# Substitutions in a minibinder against a carboxymuconolactone decarboxylase family protein

The target was a bacterial protein of the carboxymuconolactone decarboxylase family.

Target sequence: MNPKQRISYFPLDGMDAEMRKEMERCQREGTPRPESSAVRAHVPGAFWAFANSWRDIFKNGVCDHAIKELCRLYVSRSVQCDYCGNQRSIKAAGAGLIEDDVKDLLDFEKSTRYSERQKAALAYAEAITWRLATDDAFWERMHRHFSEPELVELGCFIALTTGQQSWLRLLNIEHHQVLAGTSASMAPGFESADSLRQSKSSSGYWAKQGAKKEKDAA

Starting minibinder, 65 residues: VEEILASLRRQKRIVAERPVTRRERREMLADLRDYMNYTSDNVEELSDAEYRELKKLIHEVFAGL

In silico complex, binder last:
Amino acid sequence: MNPKQRISYFPLDGMDAEMRKEMERCQREGTPRPESSAVRAHVPGAFWAFANSWRDIFKNGVCDHAIKELCRLYVSRSVQCDYCGNQRSIKAAGAGLIEDDVKDLLDFEKSTRYSERQKAALAYAEAITWRLATDDAFWERMHRHFSEPELVELGCFIALTTGQQSWLRLLNIEHHQVLAGTSASMAPGFESADSLRQSKSSSGYWAKQGAKKEKDAA
Amino acid sequence: VEEILASLRRQKRIVAERPVTRRERREMLADLRDYMNYTSDNVEELSDAEYRELKKLIHEVFAGL
């Protein structure tokens, strides 16, 4: 089973200086992942729309980052984006999120691992992900655990990551740290931007496929 | 609950055996959403085993679509 990556990486040499700087930051910090950032880089507007949103409503913001990471992982398990689900946030690990906390994500309501606030966040993520009906009791629960600014940020973040992961799962993108034989890491050893050229999913690989693409137009 | 579980088990067999048609996929996705609503609405009434099995089957069927 060796599925083809559906969209190539945009080559680093084709990126402007600011995009290359952001790619270096992605490699150093691990999020956004450099693989998906290189795919978005075909369109500078898409690249920055995601990078800026991720910075402002995932990495930073008013809602607990660890809760947002928990919701991100719920989305990954629920929509089945293995690439997305192999990633962990270093900041969330620093806030105490451990792998045991991930075991009950899909059946969270009866788990003993989560606080009531964490269960409310997961219920919110589930409702957005699965387009569930909600009622007054659901929203009383949400407002009991989160301020309105937190609900707005968390809702926007869950929607953003649900849409992105629903797209990314189609692309058959490989997580380069997992491909290289390192575990998907909360604090990975740093991959260089050049590591993208060494895998079958690298920009070098798809530069070759790009020449073929002119003949095979999708 | 038993009717939903039986439906999910049938759907799981179908998606494991063959690709579903576009119409079947739309209908199964709608069913999965309804079953997720049921599961979320009835957490207190469901046994732990029923709750976990519903969640498991919903995601397994979805993975096959």

The target's site combined a largely nonpolar patch (Tyr74, Leu106, Trp130, Leu132) with charged residues, including Asp107, Glu109, Lys110 and Glu126. The binder faced it with its second and third helices.

All structures and binding changes were computed, and none was checked by measurement. Each step modified the template, meaning the best design so far.

## Step 1: N37D + L46V

With N37D + L46V in place, predicted binding stayed about level, and the template was kept. The binder's Asp37, in helix 2, preserved asparagine's hydrogen bond to the target's Ala133 backbone but no longer rested against Leu132. In the binder's loop, Val46 lost a backbone hydrogen bond to target Lys110. Together these losses apparently cost little.

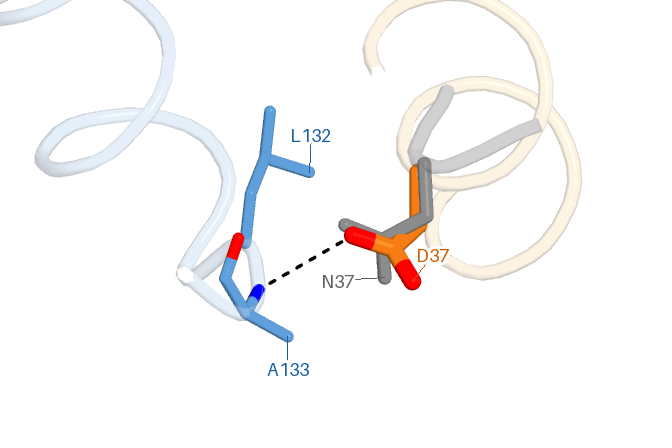
N37D beside target Leu132 and Ala133, with the old side chain gray, the new one orange and target residues blue. Throughout, dashed lines are the polar contacts of just the one model drawn; some don't hold up in repeat predictions, and the text doesn't count them.

## Step 2: N37L + Y51F

Of the template and the N37L + Y51F variant, the better predicted binder was the template, by far. The variant could not be placed reliably. The binder's Asn37 and, in helix 3, Tyr51 had hydrogen-bonded to the target backbone at Ala133 and Glu109. Neither new side chain could do so, a plausible cause.

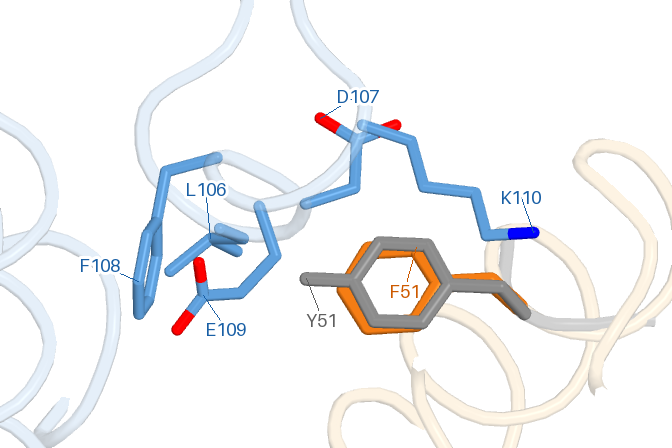
Y51F overlaid on the template's pose, near target Leu106 through Lys110.

## Step 3: M36Y + Y51A

The M36Y + Y51A variant showed greatly reduced predicted binding, and its position was uncertain. The binder's flexible Met36 had fitted against target Glu126, Trp130 and Leu132, where a rigid ring may have been crowded. Alanine also removed the binder ring that had covered target Asp107, Glu109 and Lys110.

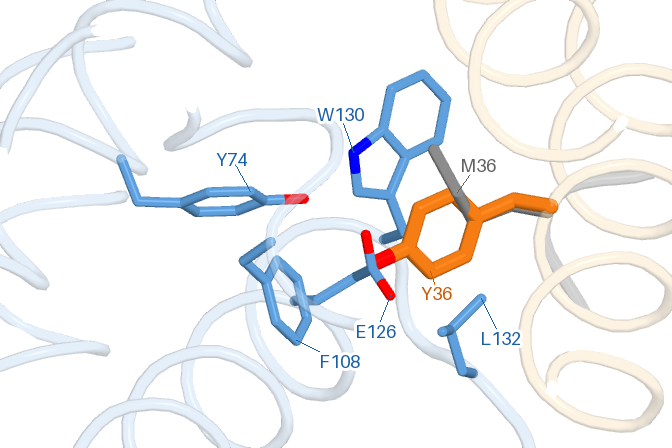
M36Y overlaid on the template's pose, near target Glu126, Trp130 and Leu132.

## Step 4: V43E + S47Y

With V43E + S47Y in place, predicted binding fell sharply, and no dependable complex emerged. The binder's Val43 had lain against target Glu109 and Lys110, so a glutamate there may have been repelled by Glu109. Tyrosine added bulk to the binder's loop, where Ser47 had only grazed target Lys110.

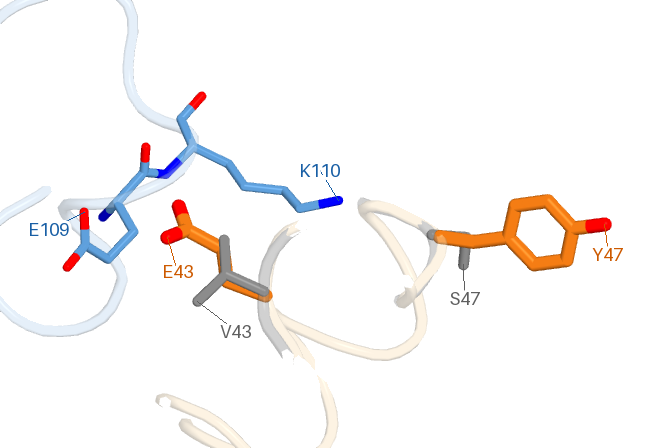
V43E + S47Y overlaid on the template's pose, beside target Glu109 and Lys110.

## Step 5: N37Q + H59S

Between the template and N37Q + H59S, the prediction favored the variant, which became the new template. The binder's longer Gln37 kept the contact with target Leu132 and the bond to the Ala133 backbone, while adding packing against Ala133. Binder Ser59 gave up histidine's hydrogen bond to target Ser78 and its packing against Ser78, Leu106 and Trp130.

Elsewhere, binder Ser40 lost its bond to target Glu126, and binder Phe62 left target Trp130. Binder Arg33 no longer sat close to the like charge of target Arg131, possibly easing repulsion. These mixed changes did not clearly explain the gain.

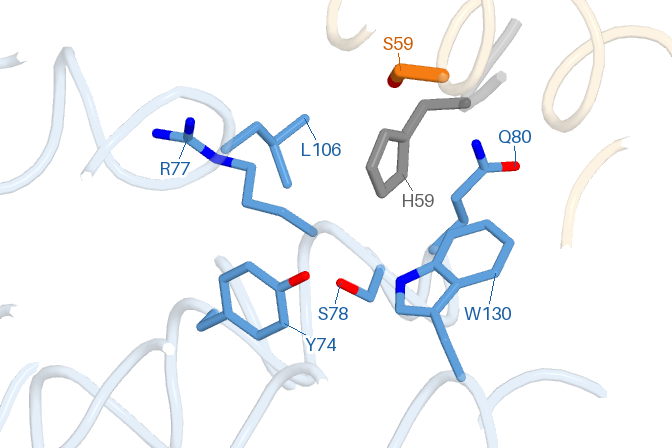
H59S with target Ser78, Gln80, Leu106 and Trp130.

## Step 6: M36N + D48E

The M36N + D48E variant showed reduced predicted binding. The binder's shorter, polar Asn36 still met target Trp130 but lost methionine's contacts with Glu126 and Leu132. Binder Glu48 touched target Lys110 without aspartate's salt bridge, so conserving a charge did not conserve its interaction.

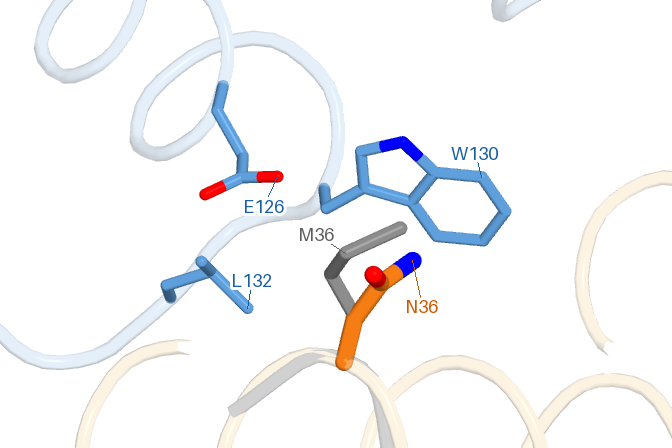
M36N with target Glu126, Trp130 and Leu132.

## Step 7: M36F + S59F

With M36F + S59F in place, predicted binding fell steeply, leaving no trustworthy model of the complex. As in step 3, a ring may have fitted poorly where binder Met36 had met target Trp130 and Leu132. However, the binder's small Ser59 had also been enlarged, and this step could not separate the effects.

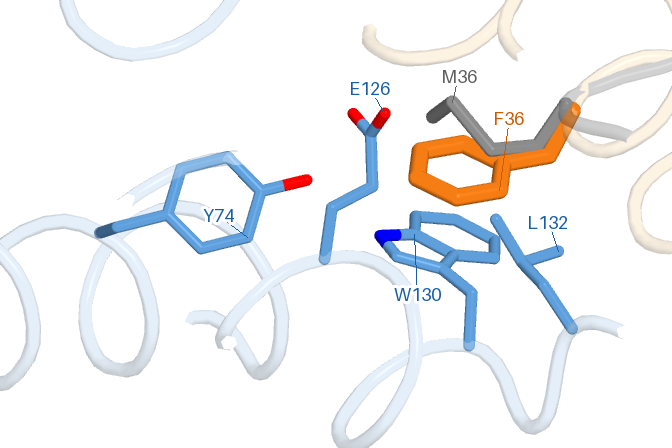
M36F overlaid on the template's pose, near target Tyr74, Glu126, Trp130 and Leu132.

## Step 8: S59F + F62N

Of the template and S59F + F62N, the better predicted binder was the variant, and both substitutions were carried forward. Where serine had hardly reached the target, binder Phe59 nestled among target Tyr74, Arg77, Ser78, Leu106 and Trp130, probably burying nonpolar surface. Binder Asn62 traded phenylalanine's contacts with target Val79 and Gln80 for a hydrogen bond to the Ser78 backbone and contact with Trp130.

Either substitution could have contributed. Since Phe59 was accommodated here, M36F became the likelier cause of the loss in step 7.

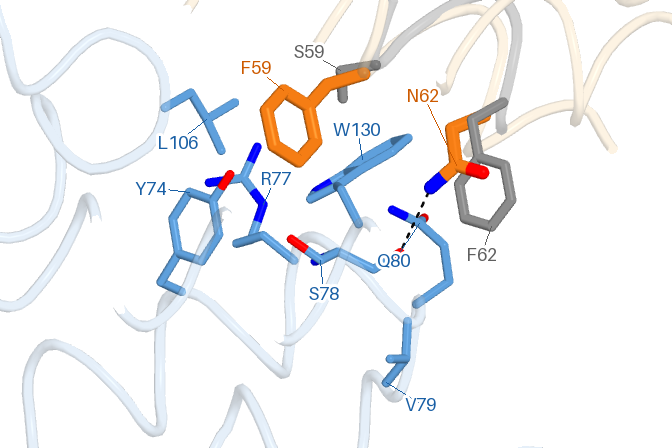
S59F + F62N with target Tyr74, Arg77 through Gln80, Leu106 and Trp130.

## Step 9: L32G + Y51M

The L32G + Y51M variant showed weaker predicted binding. Binder Met51 retained contact with target Lys110 but lost tyrosine's packing against Asp107 and Glu109, along with its hydrogen bond. Binder position 32 only skimmed target Trp130 before and after, although glycine may have destabilized helix 2.

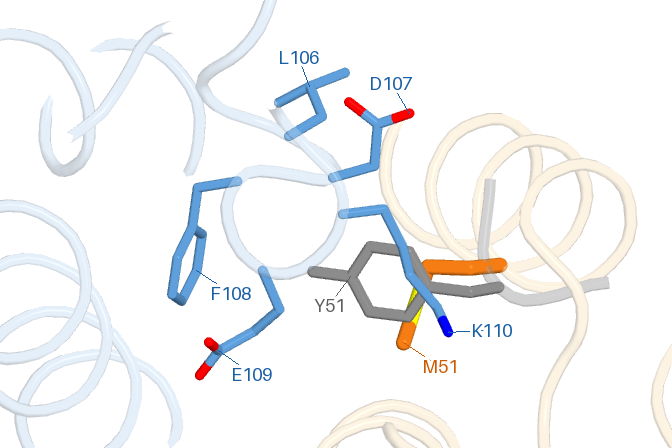
Y51M with target Leu106 through Lys110.

## Step 10: K55S + F59V

With K55S + F59V in place, predicted binding dropped greatly. Binder Ser55 kept a hydrogen bond to the target's Leu106 backbone but lost lysine's salt bridge to Glu126 and its contact with Asp107. Binder Val59 reached only target Leu106. Both side chains were probably too short to span the site.

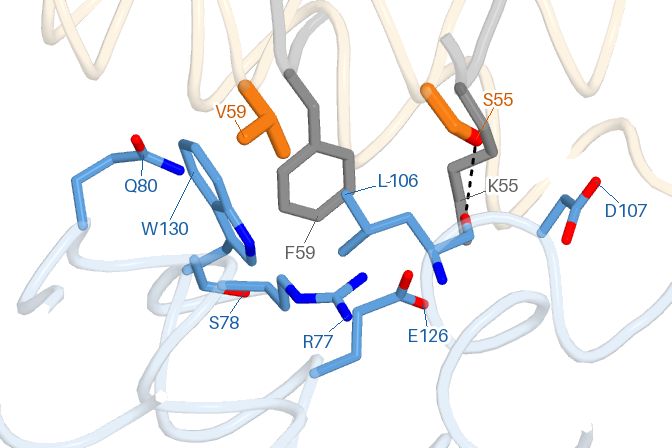
K55S + F59V with target Ser78, Leu106, Asp107, Glu126 and Trp130.

## Step 11: Q11H + E60D

Of the template and Q11H + E60D, neither was clearly the better predicted binder, so the template stayed. Binder positions 11, in helix 1, and 60, in helix 3, made no lasting target contact in either design, which probably explained the tolerance.

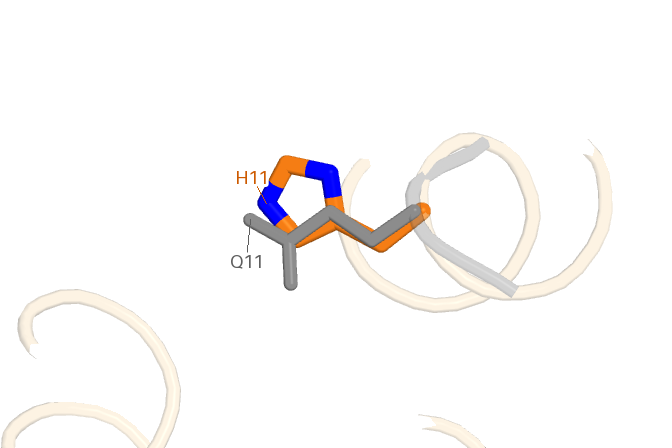
Q11H, with no target residue near enough to be drawn.

## Step 12: L46Q + D48W

The L46Q + D48W variant showed much weaker predicted binding and had no well-defined placement. Tryptophan removed the binder charge that had paired with target Lys110 and added considerable bulk. Binder Leu46 had bonded to that lysine through backbone, so any effect of glutamine may have come through the loop's shape.

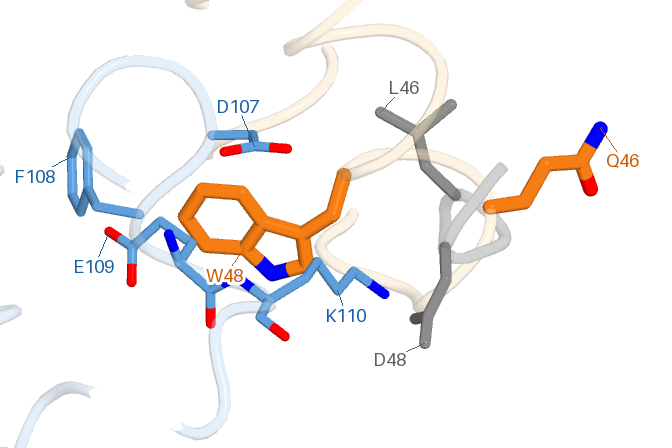
L46Q + D48W overlaid on the template's pose, near target Asp107 through Lys110.

## Step 13: Y51F + I58L

With Y51F + I58L in place, predicted binding fell sharply, and the complex could not be modelled with confidence. As in step 2, binder Phe51 lacked a hydroxyl to offer the target's Glu109 backbone. The repetition suggested that this group mattered, although leucine may also have disturbed the fit that binder Ile58 had against target Trp130.

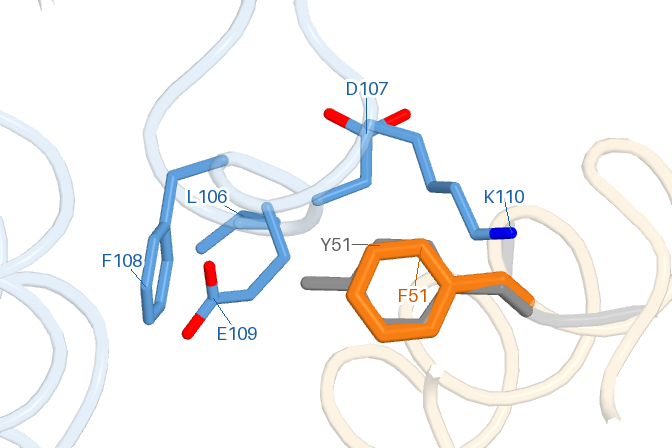
Y51F overlaid on the template's pose, beside target Asp107, Glu109 and Lys110.

## Step 14: Y51Q + R52Y

Between the template and Y51Q + R52Y, the prediction strongly favored the template. Of tyrosine's contacts, binder Gln51 kept only target Lys110. Binder Arg52 had formed a salt bridge with target Asp107 and a hydrogen bond to the Lys110 backbone, whereas the uncharged tyrosine merely brushed Asp107. Binder Asp48 also stopped packing against target Lys110.

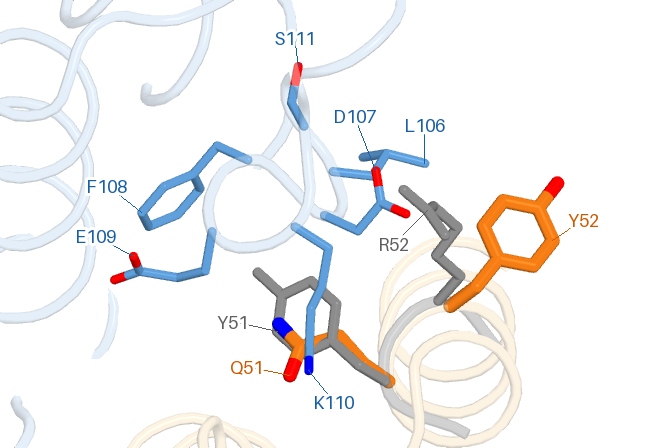
Y51Q + R52Y with target Leu106 through Ser111.

## Step 15: R33E + F59Y

The R33E + F59Y variant showed reduced predicted binding. Binder Glu33 formed a salt bridge with target Arg131, replacing arginine's bond to that residue's backbone. Binder Tyr59 gained hydrogen bonds to target Tyr74 and Trp130 but lost packing against Tyr74 and Arg77. These seemingly reasonable contacts did not explain the decline, though burying a hydroxyl may have been costly.

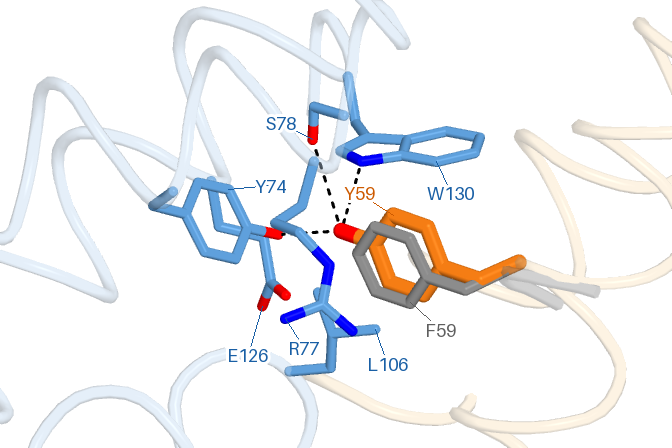
F59Y with target Tyr74, Arg77, Ser78, Leu106 and Trp130.

## Step 16: R33Q + Q37R

With R33Q + Q37R in place, predicted binding fell greatly. The binder's hydrogen bonds to the target backbone at Arg131 and Ala133 disappeared, and both new side chains made only glancing contact. This probably loosened helix 2 from the site, even though binder Ser40 regained its bond to target Glu126.

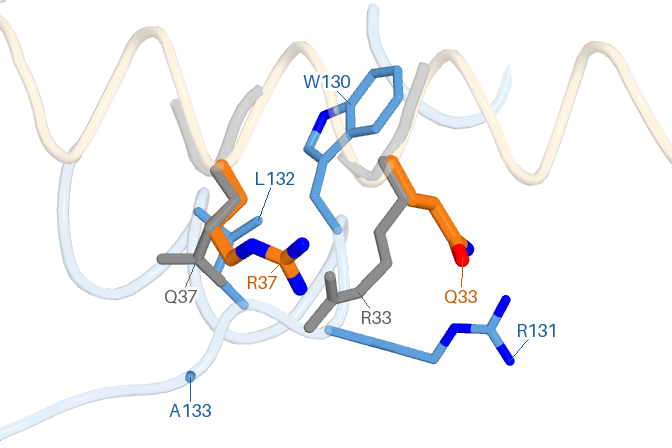
R33Q + Q37R with target Trp130 through Ala133.

## Step 17: K55D + A63S

Of the template and K55D + A63S, the template was by far the better predicted binder. The variant found no convincing placement. Reversing the charge of binder Lys55 probably turned its attraction to target Glu126 into repulsion, with Asp107 also nearby. Binder Ala63 had scarcely met target Gln80, making its replacement the less likely cause.

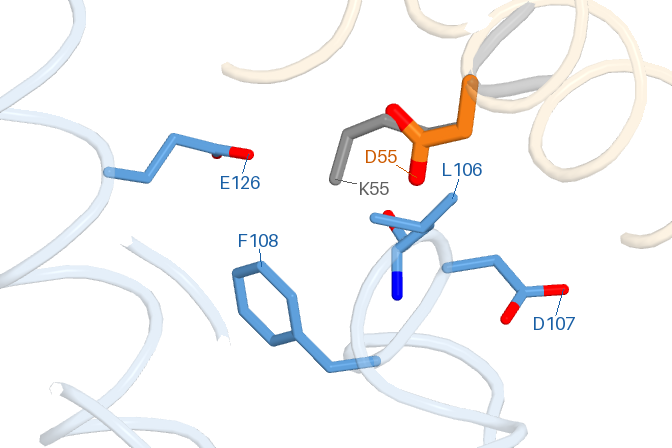
K55D overlaid on the template's pose, near target Leu106, Asp107, Phe108 and Glu126.

## The final design and the target's preferences

The best design overall came from step 8. It differed from the start by N37Q + H59F + F62N, was predicted to bind far better, and had a confidently modelled interface.

Final sequence: VEEILASLRRQKRIVAERPVTRRERREMLADLRDYMQYTSDNVEELSDAEYRELKKLIFEVNAGL

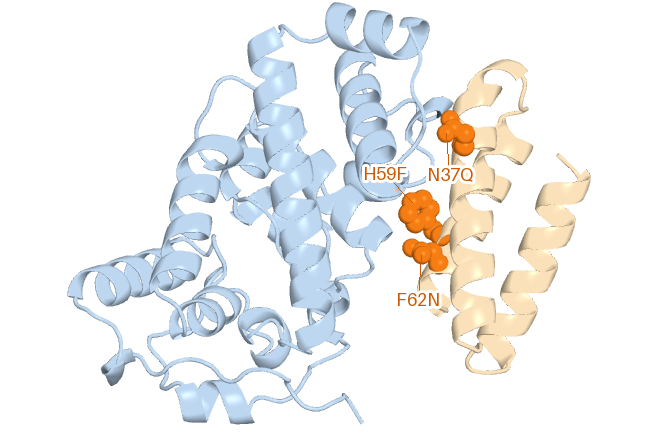
The final complex, with the target pale blue, the binder pale orange and side chains that differ from the start as orange spheres.

Because substitutions came in pairs, preferences at single positions remained inferences. Around target Trp130, the predictions favored a binder with flexible Met36, nonpolar Ile58 and aromatic Phe59. They favored complementary charges, with binder Asp48, Arg52 and Lys55 facing target Lys110, Asp107 and Glu126, respectively. They also favored hydrogen-bond donors that reached the target backbone: binder Arg33, Gln37, Tyr51 and Asn62.

The predictions disfavored binders with a ring or asparagine at position 36, an acid at 43 or 55, tryptophan at 48, or arginine at 37. Every variant that replaced binder Tyr51 was predicted to bind less well, even when the replacement was phenylalanine.